# Substitutions in a minibinder against a Moraxellaceae protein

The starting design is a 92-residue minibinder modelled against a Moraxellaceae protein annotated as mesenchymal stem cell protein. It lays its third strand alongside a target strand and rests other side chains on a neighboring target helix.

Target sequence: MEMNNGRVFTLYDLGRMDFAVRTGLGKQLLKQRWGLVIAGSTIQYRKRIRAFQKVTLKTKIVGIDARWLYIEQSMWVKGQPCSSGLLRTGVTKGGRVIDTAQVLAALGQSDWDLPPTGYVAEWIKSDADRPWPPVDTAD

Starting binder: GEEEEIEEEIEEAEEALEELVDEFNASLDDDSGLRVRLFDNFLIIAFPLEDGNESEQEVYEIDGEDREERLRELRQMYEEFEEFFEDYLRRQ

Predicted complex (target, then binder):
Amino acid sequence: MEMNNGRVFTLYDLGRMDFAVRTGLGKQLLKQRWGLVIAGSTIQYRKRIRAFQKVTLKTKIVGIDARWLYIEQSMWVKGQPCSSGLLRTGVTKGGRVIDTAQVLAALGQSDWDLPPTGYVAEWIKSDADRPWPPVDTAD
Amino acid sequence: GEEEEIEEEIEEAEEALEELVDEFNASLDDDSGLRVRLFDNFLIIAFPLEDGNESEQEVYEIDGEDREERLRELRQMYEEFEEFFEDYLRRQ
Repeated sequence: MEMNNGRVFTLYDLGRMDFAVRTGLGKQLLKQRWGLVIAGSTIQYRKRIRAFQKVTLKTKIVGIDARWLYIEQSMWVKGQPCSSGLLRTGVTKGGRVIDTAQVLAALGQSDWDLPPTGYVAEWIKSDADRPWPPVDTAD
Repeated sequence: GEEEEIEEEIEEAEEALEELVDEFNASLDDDSGLRVRLFDNFLIIAFPLEDGNESEQEVYEIDGEDREERLRELRQMYEEFEEFFEDYLRRQ
């Protein structure tokens, strides 16, 4: 039996929630009445995960720009990577995405400078070319 | 009947695992950085942040499709987590 894509998404969600709690972001979400959103993601599935396998789930911030926190997540079995995802996430207040500078200040991390580079920067460029609204909408 | 008996055993095994996880979490110092959660069909062990911007979790799936298989897996998970708990205490 293999882990389906829905469960992969669920575990990635839990990994990000845990990361938020442990970094203190969770406390700030409650204190400041902030929310979290995912504005986009891309996921690669390279190796199937069978039932009863121990899965190592890794979550890491790999880029920060003025508006978004970019998070890489990966699943590993016996040291071998099985899936990987890159997510564009934002912190919201009142339904609007707030500047990451406010988020970092609240976390005592105002000096944290991690501009998107490499494949993260390339994904940002590529994703910006995707039409919105989607092609083939009425008029 | 037999189906009702199996469901009772599953409920008991789930409660036992929850109690063991709660006991483990209650044994942790506030600043240990280690957390264990049961969610849906998963037992999840979150380890201390390694680098301040990276976290690692171990995830163990408990299959729920066959009731007899689920009971077997719950009991196996209990035994494996109990061993993890004992190993943790040994390293204190």

Binder S55, Q57 and V59 form backbone hydrogen bonds with target T59, L57 and V55, respectively. Binder F39, F42 and L49 cover the helix, while D40 and E61 form salt bridges with target R7.

The structures here are computed rather than measured, so read every effect on binding as a prediction. Each variant is compared with the parent sequence, the best design up to that point, and all substitutions are in the binder.

## F39L and E73H

Which way does affinity move with F39L and E73H? Upward, by prediction.

L39, in the first strand, keeps the phenylalanine's contact with target L14, and H73, in the second helix, touches target F52 as the glutamate did. Hydrogen bonds appear from binder A46, E61 and E65 to target R22, F52 and M1, respectively. Histidine may suit an aromatic neighbor better than a carboxylate does, but neither substitution is tested alone. Both carry forward.

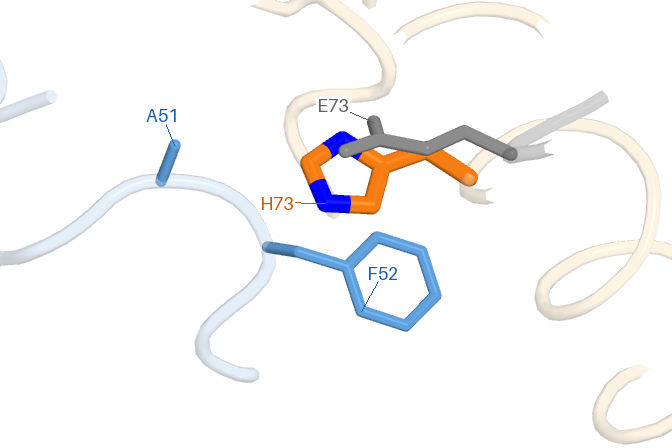
E73H is shown near target A51 and F52, with the old side chain gray, the new one orange and target residues blue. These views use one predicted model apiece and draw its polar contacts as dashes; some don't hold up in repeat predictions, and the text doesn't count them.

## L49F

Does L49F compromise binding relative to the parent sequence? Yes, it is predicted to.

In this parent, loop residue L49 has no steady hold on the target. Phenylalanine reaches target F19, R22 and T23, while binder E65 loses its hydrogen bond to target M1. The added packing looks favorable, so the local contacts do not explain the decline. The parent stays.

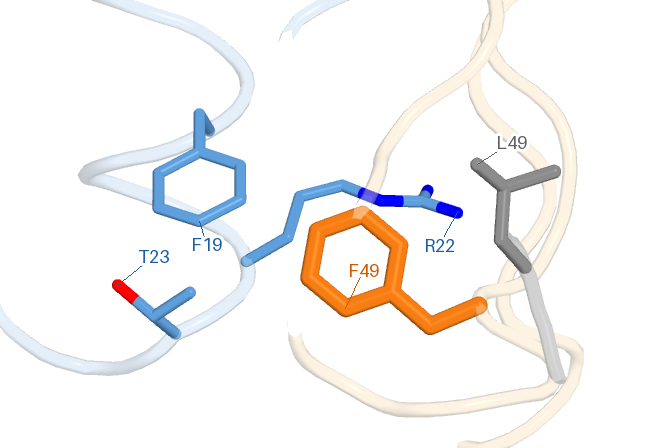
L49F is shown with target F19, R22 and T23.

## L34F, E56D, V59P and E65D

How do L34F, E56D, V59P and E65D affect the binder? This variant probably underperforms the parent sequence by a wide margin.

No reliable bound arrangement emerges. In the parent, L34 grazes target R22, E56 touches target T56, E65 holds target M1, and V59 meets target L11 while pairing with target V55. Proline lacks the amide hydrogen used in strand pairing, making V59P a plausible but unproven culprit. All are discarded.

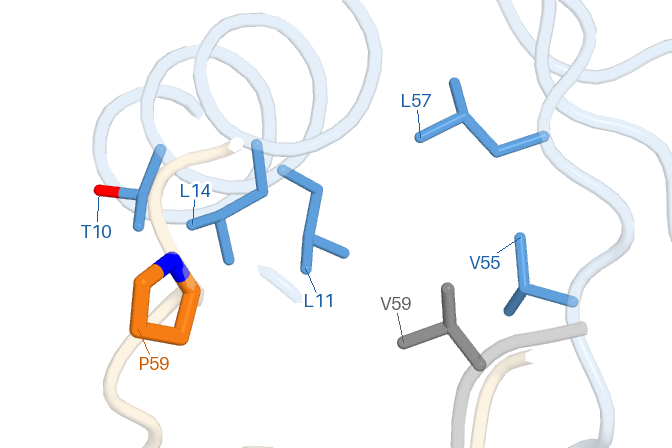
V59P, with the variant laid onto the earlier design's pose, is shown near target L11, L14, V55 and L57.

## G33W

Does G33W give better affinity than the parent sequence has? No, predicted affinity is far poorer.

The backbone of loop residue G33 hydrogen-bonds to target R22, whereas the tryptophan variant cannot be placed on the target with confidence. The loop may need glycine's unusual backbone freedom, or may lack room for a large ring. Glycine stays.

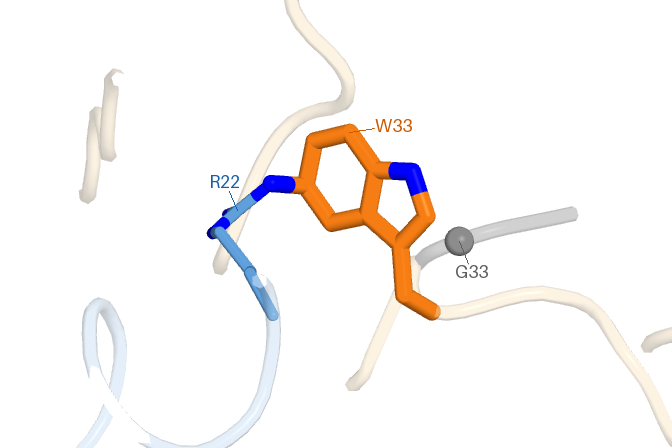
G33W is shown with target R22.

## S55I, E56L, E58I and E61Q

Would S55I, E56L, E58I and E61Q make the binder better? Probably not; it looks much worse.

All lie in the third strand. I55 adds contact with target F19 and R22, and L56 extends from target T56 to K58. However, I58 cannot keep the salt bridge to target K54, and Q61 gives up the one to target R7, moving toward target M3 and R50. Binder Q76 and M77 also leave target F52. The lost charge pairs may outweigh the extra hydrophobic contact, and the set is dropped.

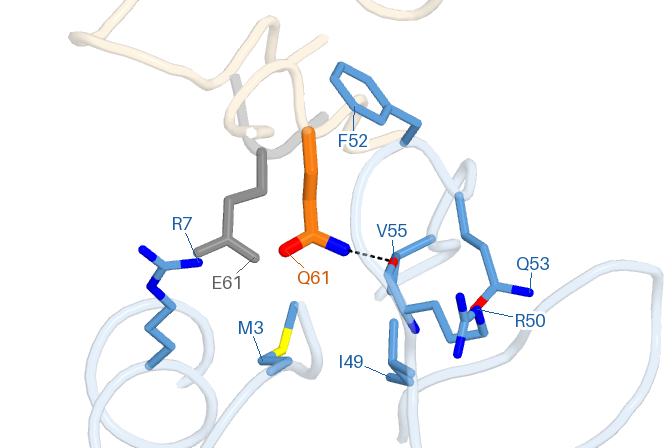
E61Q is shown with target M3, R7, R50 and F52.

## Q57I

In which direction does Q57I move affinity? The prediction is upward.

Like glutamine, isoleucine lies against target D18 and L57 and preserves the backbone pairing. Its branched, nonpolar side chain favors strands and probably fits better between the target's helix and strand. Binder R37 gains a salt bridge to target D18, and F42 gains contact with target T10 and L14, although binder A46, E61 and D63 lose polar links. Q57I joins the parent sequence.

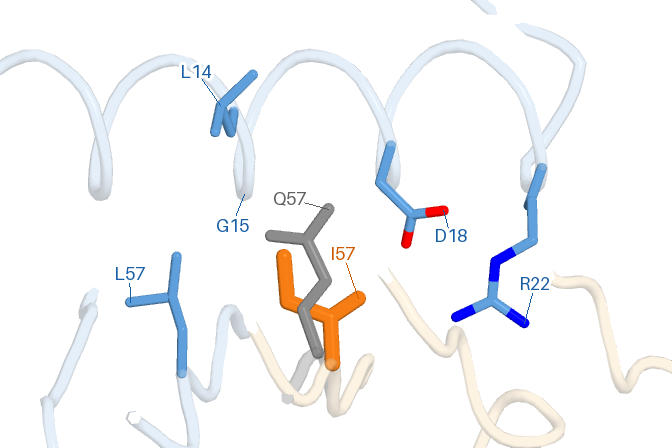
Q57I is shown with target L14, G15, D18, R22 and L57.

## D63F

Does D63F weaken binding? Yes, according to the prediction.

Loop residue D63 rests against target F52, whereas phenylalanine contacts target M1 and R7. Binder E61 also leaves target F52, though E58 gains a salt bridge to target K54. Thinner coverage of that aromatic ring, or less negative charge near target R7, could be the cost. Aspartate is retained.

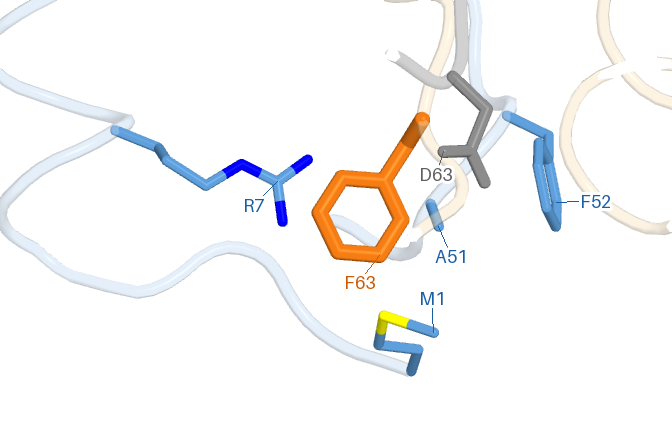
D63F is shown with target M1, R7, A51 and F52.

## E58I

How does E58I alone compare with the parent sequence? It probably underperforms.

Here E58 only brushes target K54, V55 and T56. Isoleucine lies against the lysine but offers no complementary charge. Binder R37 loses its salt bridge to target D18, and F42 leaves target T10. This strand position seems to prefer an acid, even a loosely engaged one, and the parent stays.

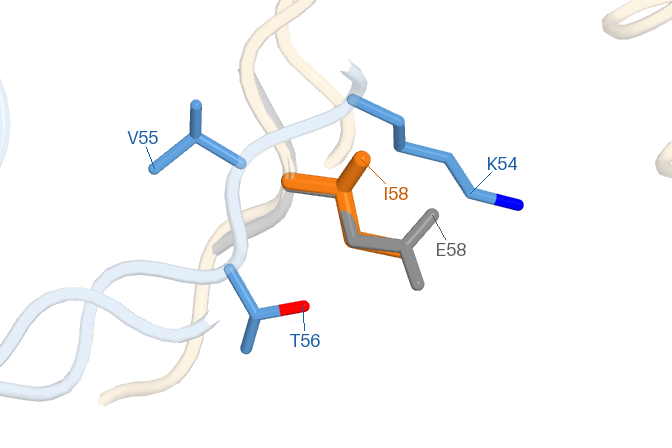
E58I is shown with target K54, V55 and T56.

## S55E and I57L

Do S55E and I57L improve affinity? No, the computed affinity is much poorer.

E55 keeps serine's strand pairing and adds a salt bridge to target R22 and contact with target F19, but it also brings negative charge close to target D18. Binder L57 retains isoleucine's partners, while F42 and I44 lose contacts on the target helix. Charge repulsion is a likely cause, though leucine's different shape may contribute. Neither is kept.

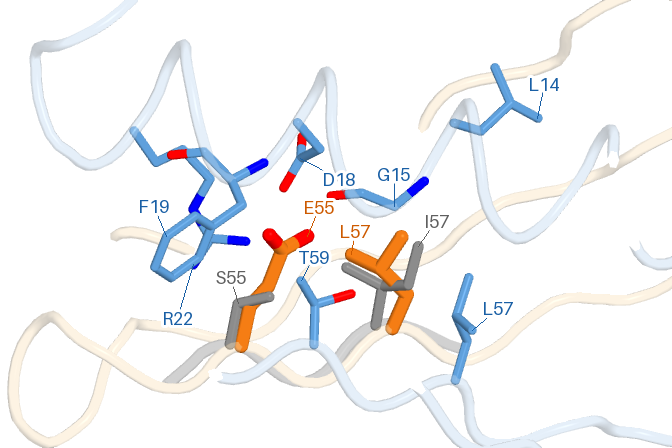
S55E and I57L are shown with target D18, F19, R22, L57 and T59.

## D51E

Would D51E make the binder better? Probably not; it looks about the same.

Neither acid makes lasting contact with the target from this loop. Nearby, binder S55 gains contacts with target D18 and F19, while N53 loses its backbone pairing with target I61. Keeping the same charge away from the interface plausibly matters little. The parent sequence stands.

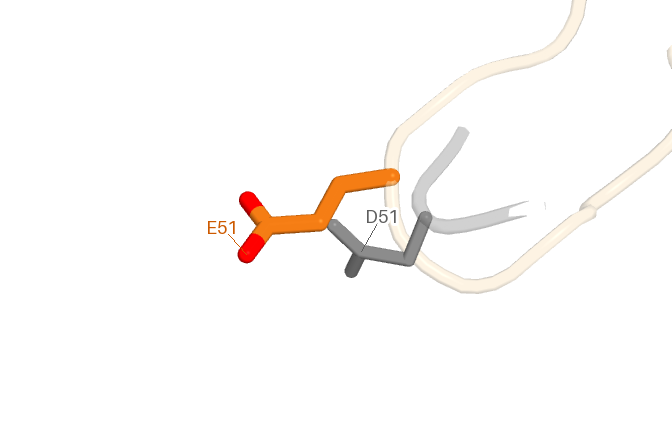
D51E is shown with no target residue close enough to draw.

## P48E, E54D, E56P and E61D

Where does affinity go with P48E, E54D, E56P and E61D? Downward, in the model.

Loop position 48 grazes target R22 either way. The shorter D54 loses target K60, and P56 only skims target T56 and K58, where glutamate sat firmly. D61 preserves the salt bridge to target R7. Binder G33 and L49 lose target R22, although D40 and N41 gain hydrogen bonds to target R7. A looser grip along the strand could explain the decline, but no single substitution can be blamed. None carries forward.

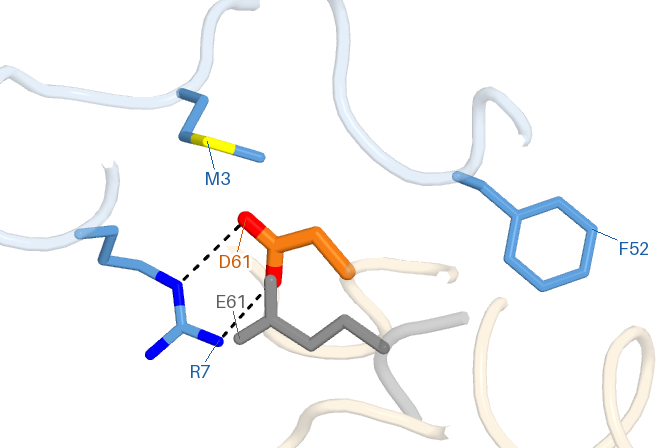
E61D is shown with target M3, R7 and F52.

## I62M

Does I62M compromise binding? Yes, binding is expected to suffer.

I62, just past the third strand, lightly touches target F52, and methionine has no steady target contact. Binder D63 also loses that ring, while E65 gains target M1. The more rigid isoleucine may help position this loop, and it stays.

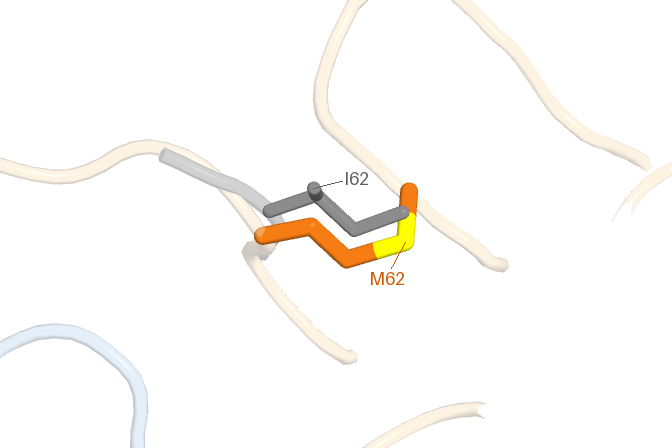
I62M is shown without target residues, as none is near enough to draw.

## R37L

How does R37L affect the binder? It probably falls far below the parent sequence.

From the first strand, R37 forms a salt bridge with target D18. Leucine is shorter, uncharged and makes no lasting target contact. Binder F42 also loses target T10 and L14, although S55 gains target F19. The charge pair appears to help seat the binder on the helix, so arginine remains.

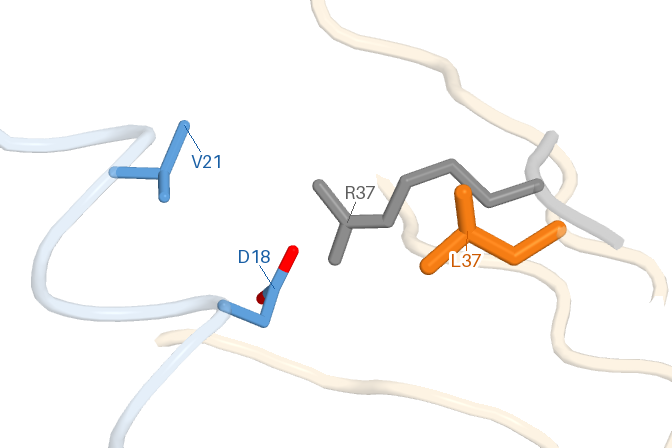
R37L is shown with target D18 and V21.

## V59M and H73P

Do V59M and H73P give better affinity? No, far poorer affinity is predicted.

M59 keeps valine's backbone pairing and contact with target L11, and adds contact with target V55 and L57. P73 still touches target F52. Despite new salt bridges from binder R35 and E58, F42 loses target T10 and L14. Methionine may crowd the interface, or proline may distort the binder's helix; the pair cannot tell these apart. Both are dropped.

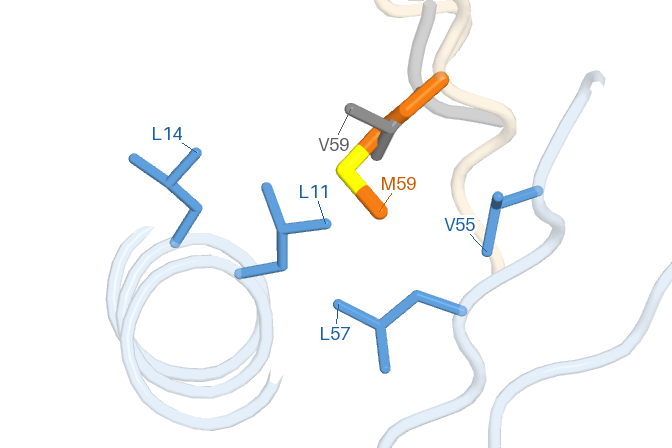
V59M is shown with target L11, L14, V55 and L57.

## I57K and V59N

Would I57K and V59N make the binder better? Probably not; it looks far worse.

The model finds no dependable way to seat this variant. In the parent, these strand residues meet target L57 and L11, as well as D18. Lysine might in principle pair with that aspartate, but burying charged and polar groups among leucines is probably too costly. The parent sequence is unchanged.

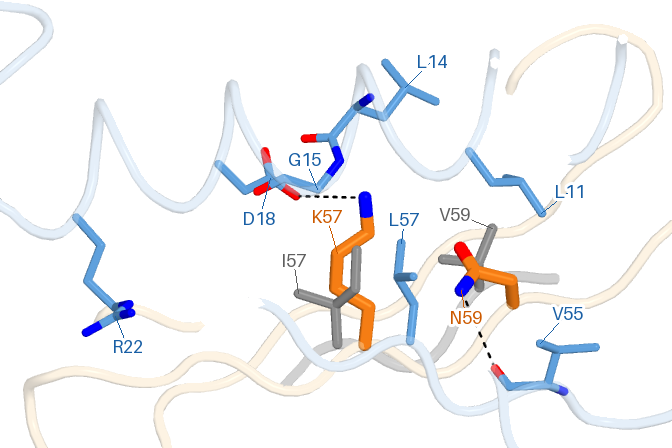
I57K and V59N are shown with target L11, L14, D18, V55 and L57.

## L49F, S55A, E58D and M77L

Which way does affinity move with L49F, S55A, E58D and M77L? Upward, by prediction.

F49 contacts target F19 and R22, where leucine touched R22 and T23. A55 keeps the strand pairing and also meets target F19. D58 turns glutamate's glancing contacts into a salt bridge with target K54 and a hydrogen bond to target T56. Helix position 77 has no steady target contact before or after. Binder N53 loses its pairing with target I61, and R37 now sits near the like-charged target R22.

L49F alone fared worse in an earlier parent, so either its value depends on context or the other substitutions outweigh it. All are kept.

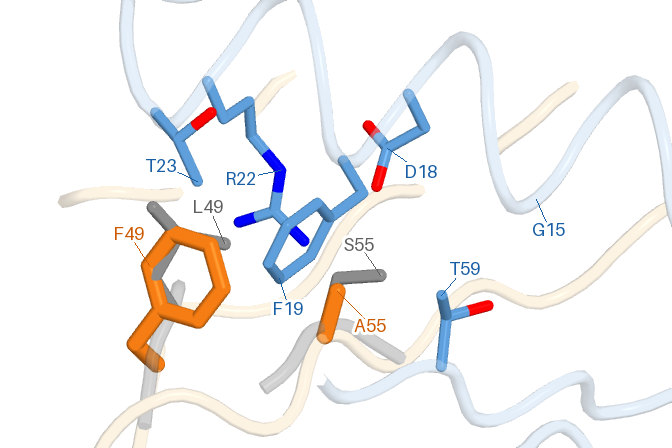
S55A and L49F are shown with target D18, F19, R22, T23 and T59.

## The resulting design

This last variant is the best overall. It carries F39L, L49F, S55A, Q57I, E58D, E73H and M77L, has a confidently modelled interface, and is predicted to bind far better than the starting design.

Final binder: GEEEEIEEEIEEAEEALEELVDEFNASLDDDSGLRVRLLDNFLIIAFPFEDGNEAEIDVYEIDGEDREERLRHLRQLYEEFEEFFEDYLRRQ

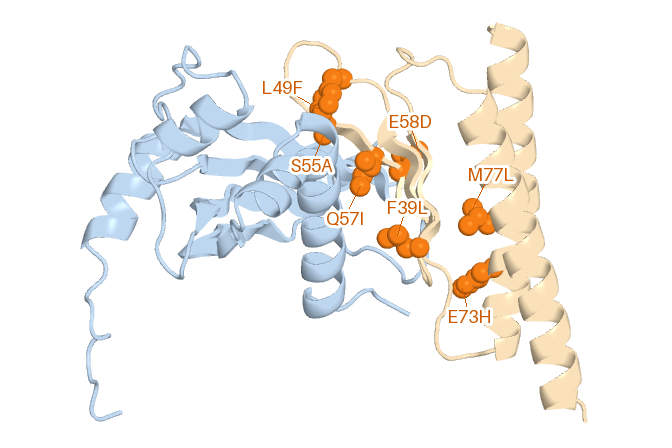
The final complex shows the target in pale blue, the binder in pale orange and the side chains that differ from the start as orange spheres.

## What does this target want from a binder?

The predictions favor an unbroken binder strand paired with target V55, L57 and T59. On the face toward the target helix, they favor a small uncharged residue at binder position 55, isoleucine at 57 and valine at 59. Hydrophobic binder F42 and I44 cover the patch around target L11 and L14.

Around that core, they favor complementary charges: binder R37 for target D18, and acids at binder positions 58 and 61 for target K54 and R7. Binder E61, D63 and H73 surround target F52, and the predictions prefer G33 and I62 left as they are.

They argue against removing those charge pairs for hydrophobic contact and, from combined variants only, against proline in the pairing strand or second helix, an acid at binder position 55, and lysine and asparagine at 57 and 59. Extra contacts alone do not ensure better predicted binding.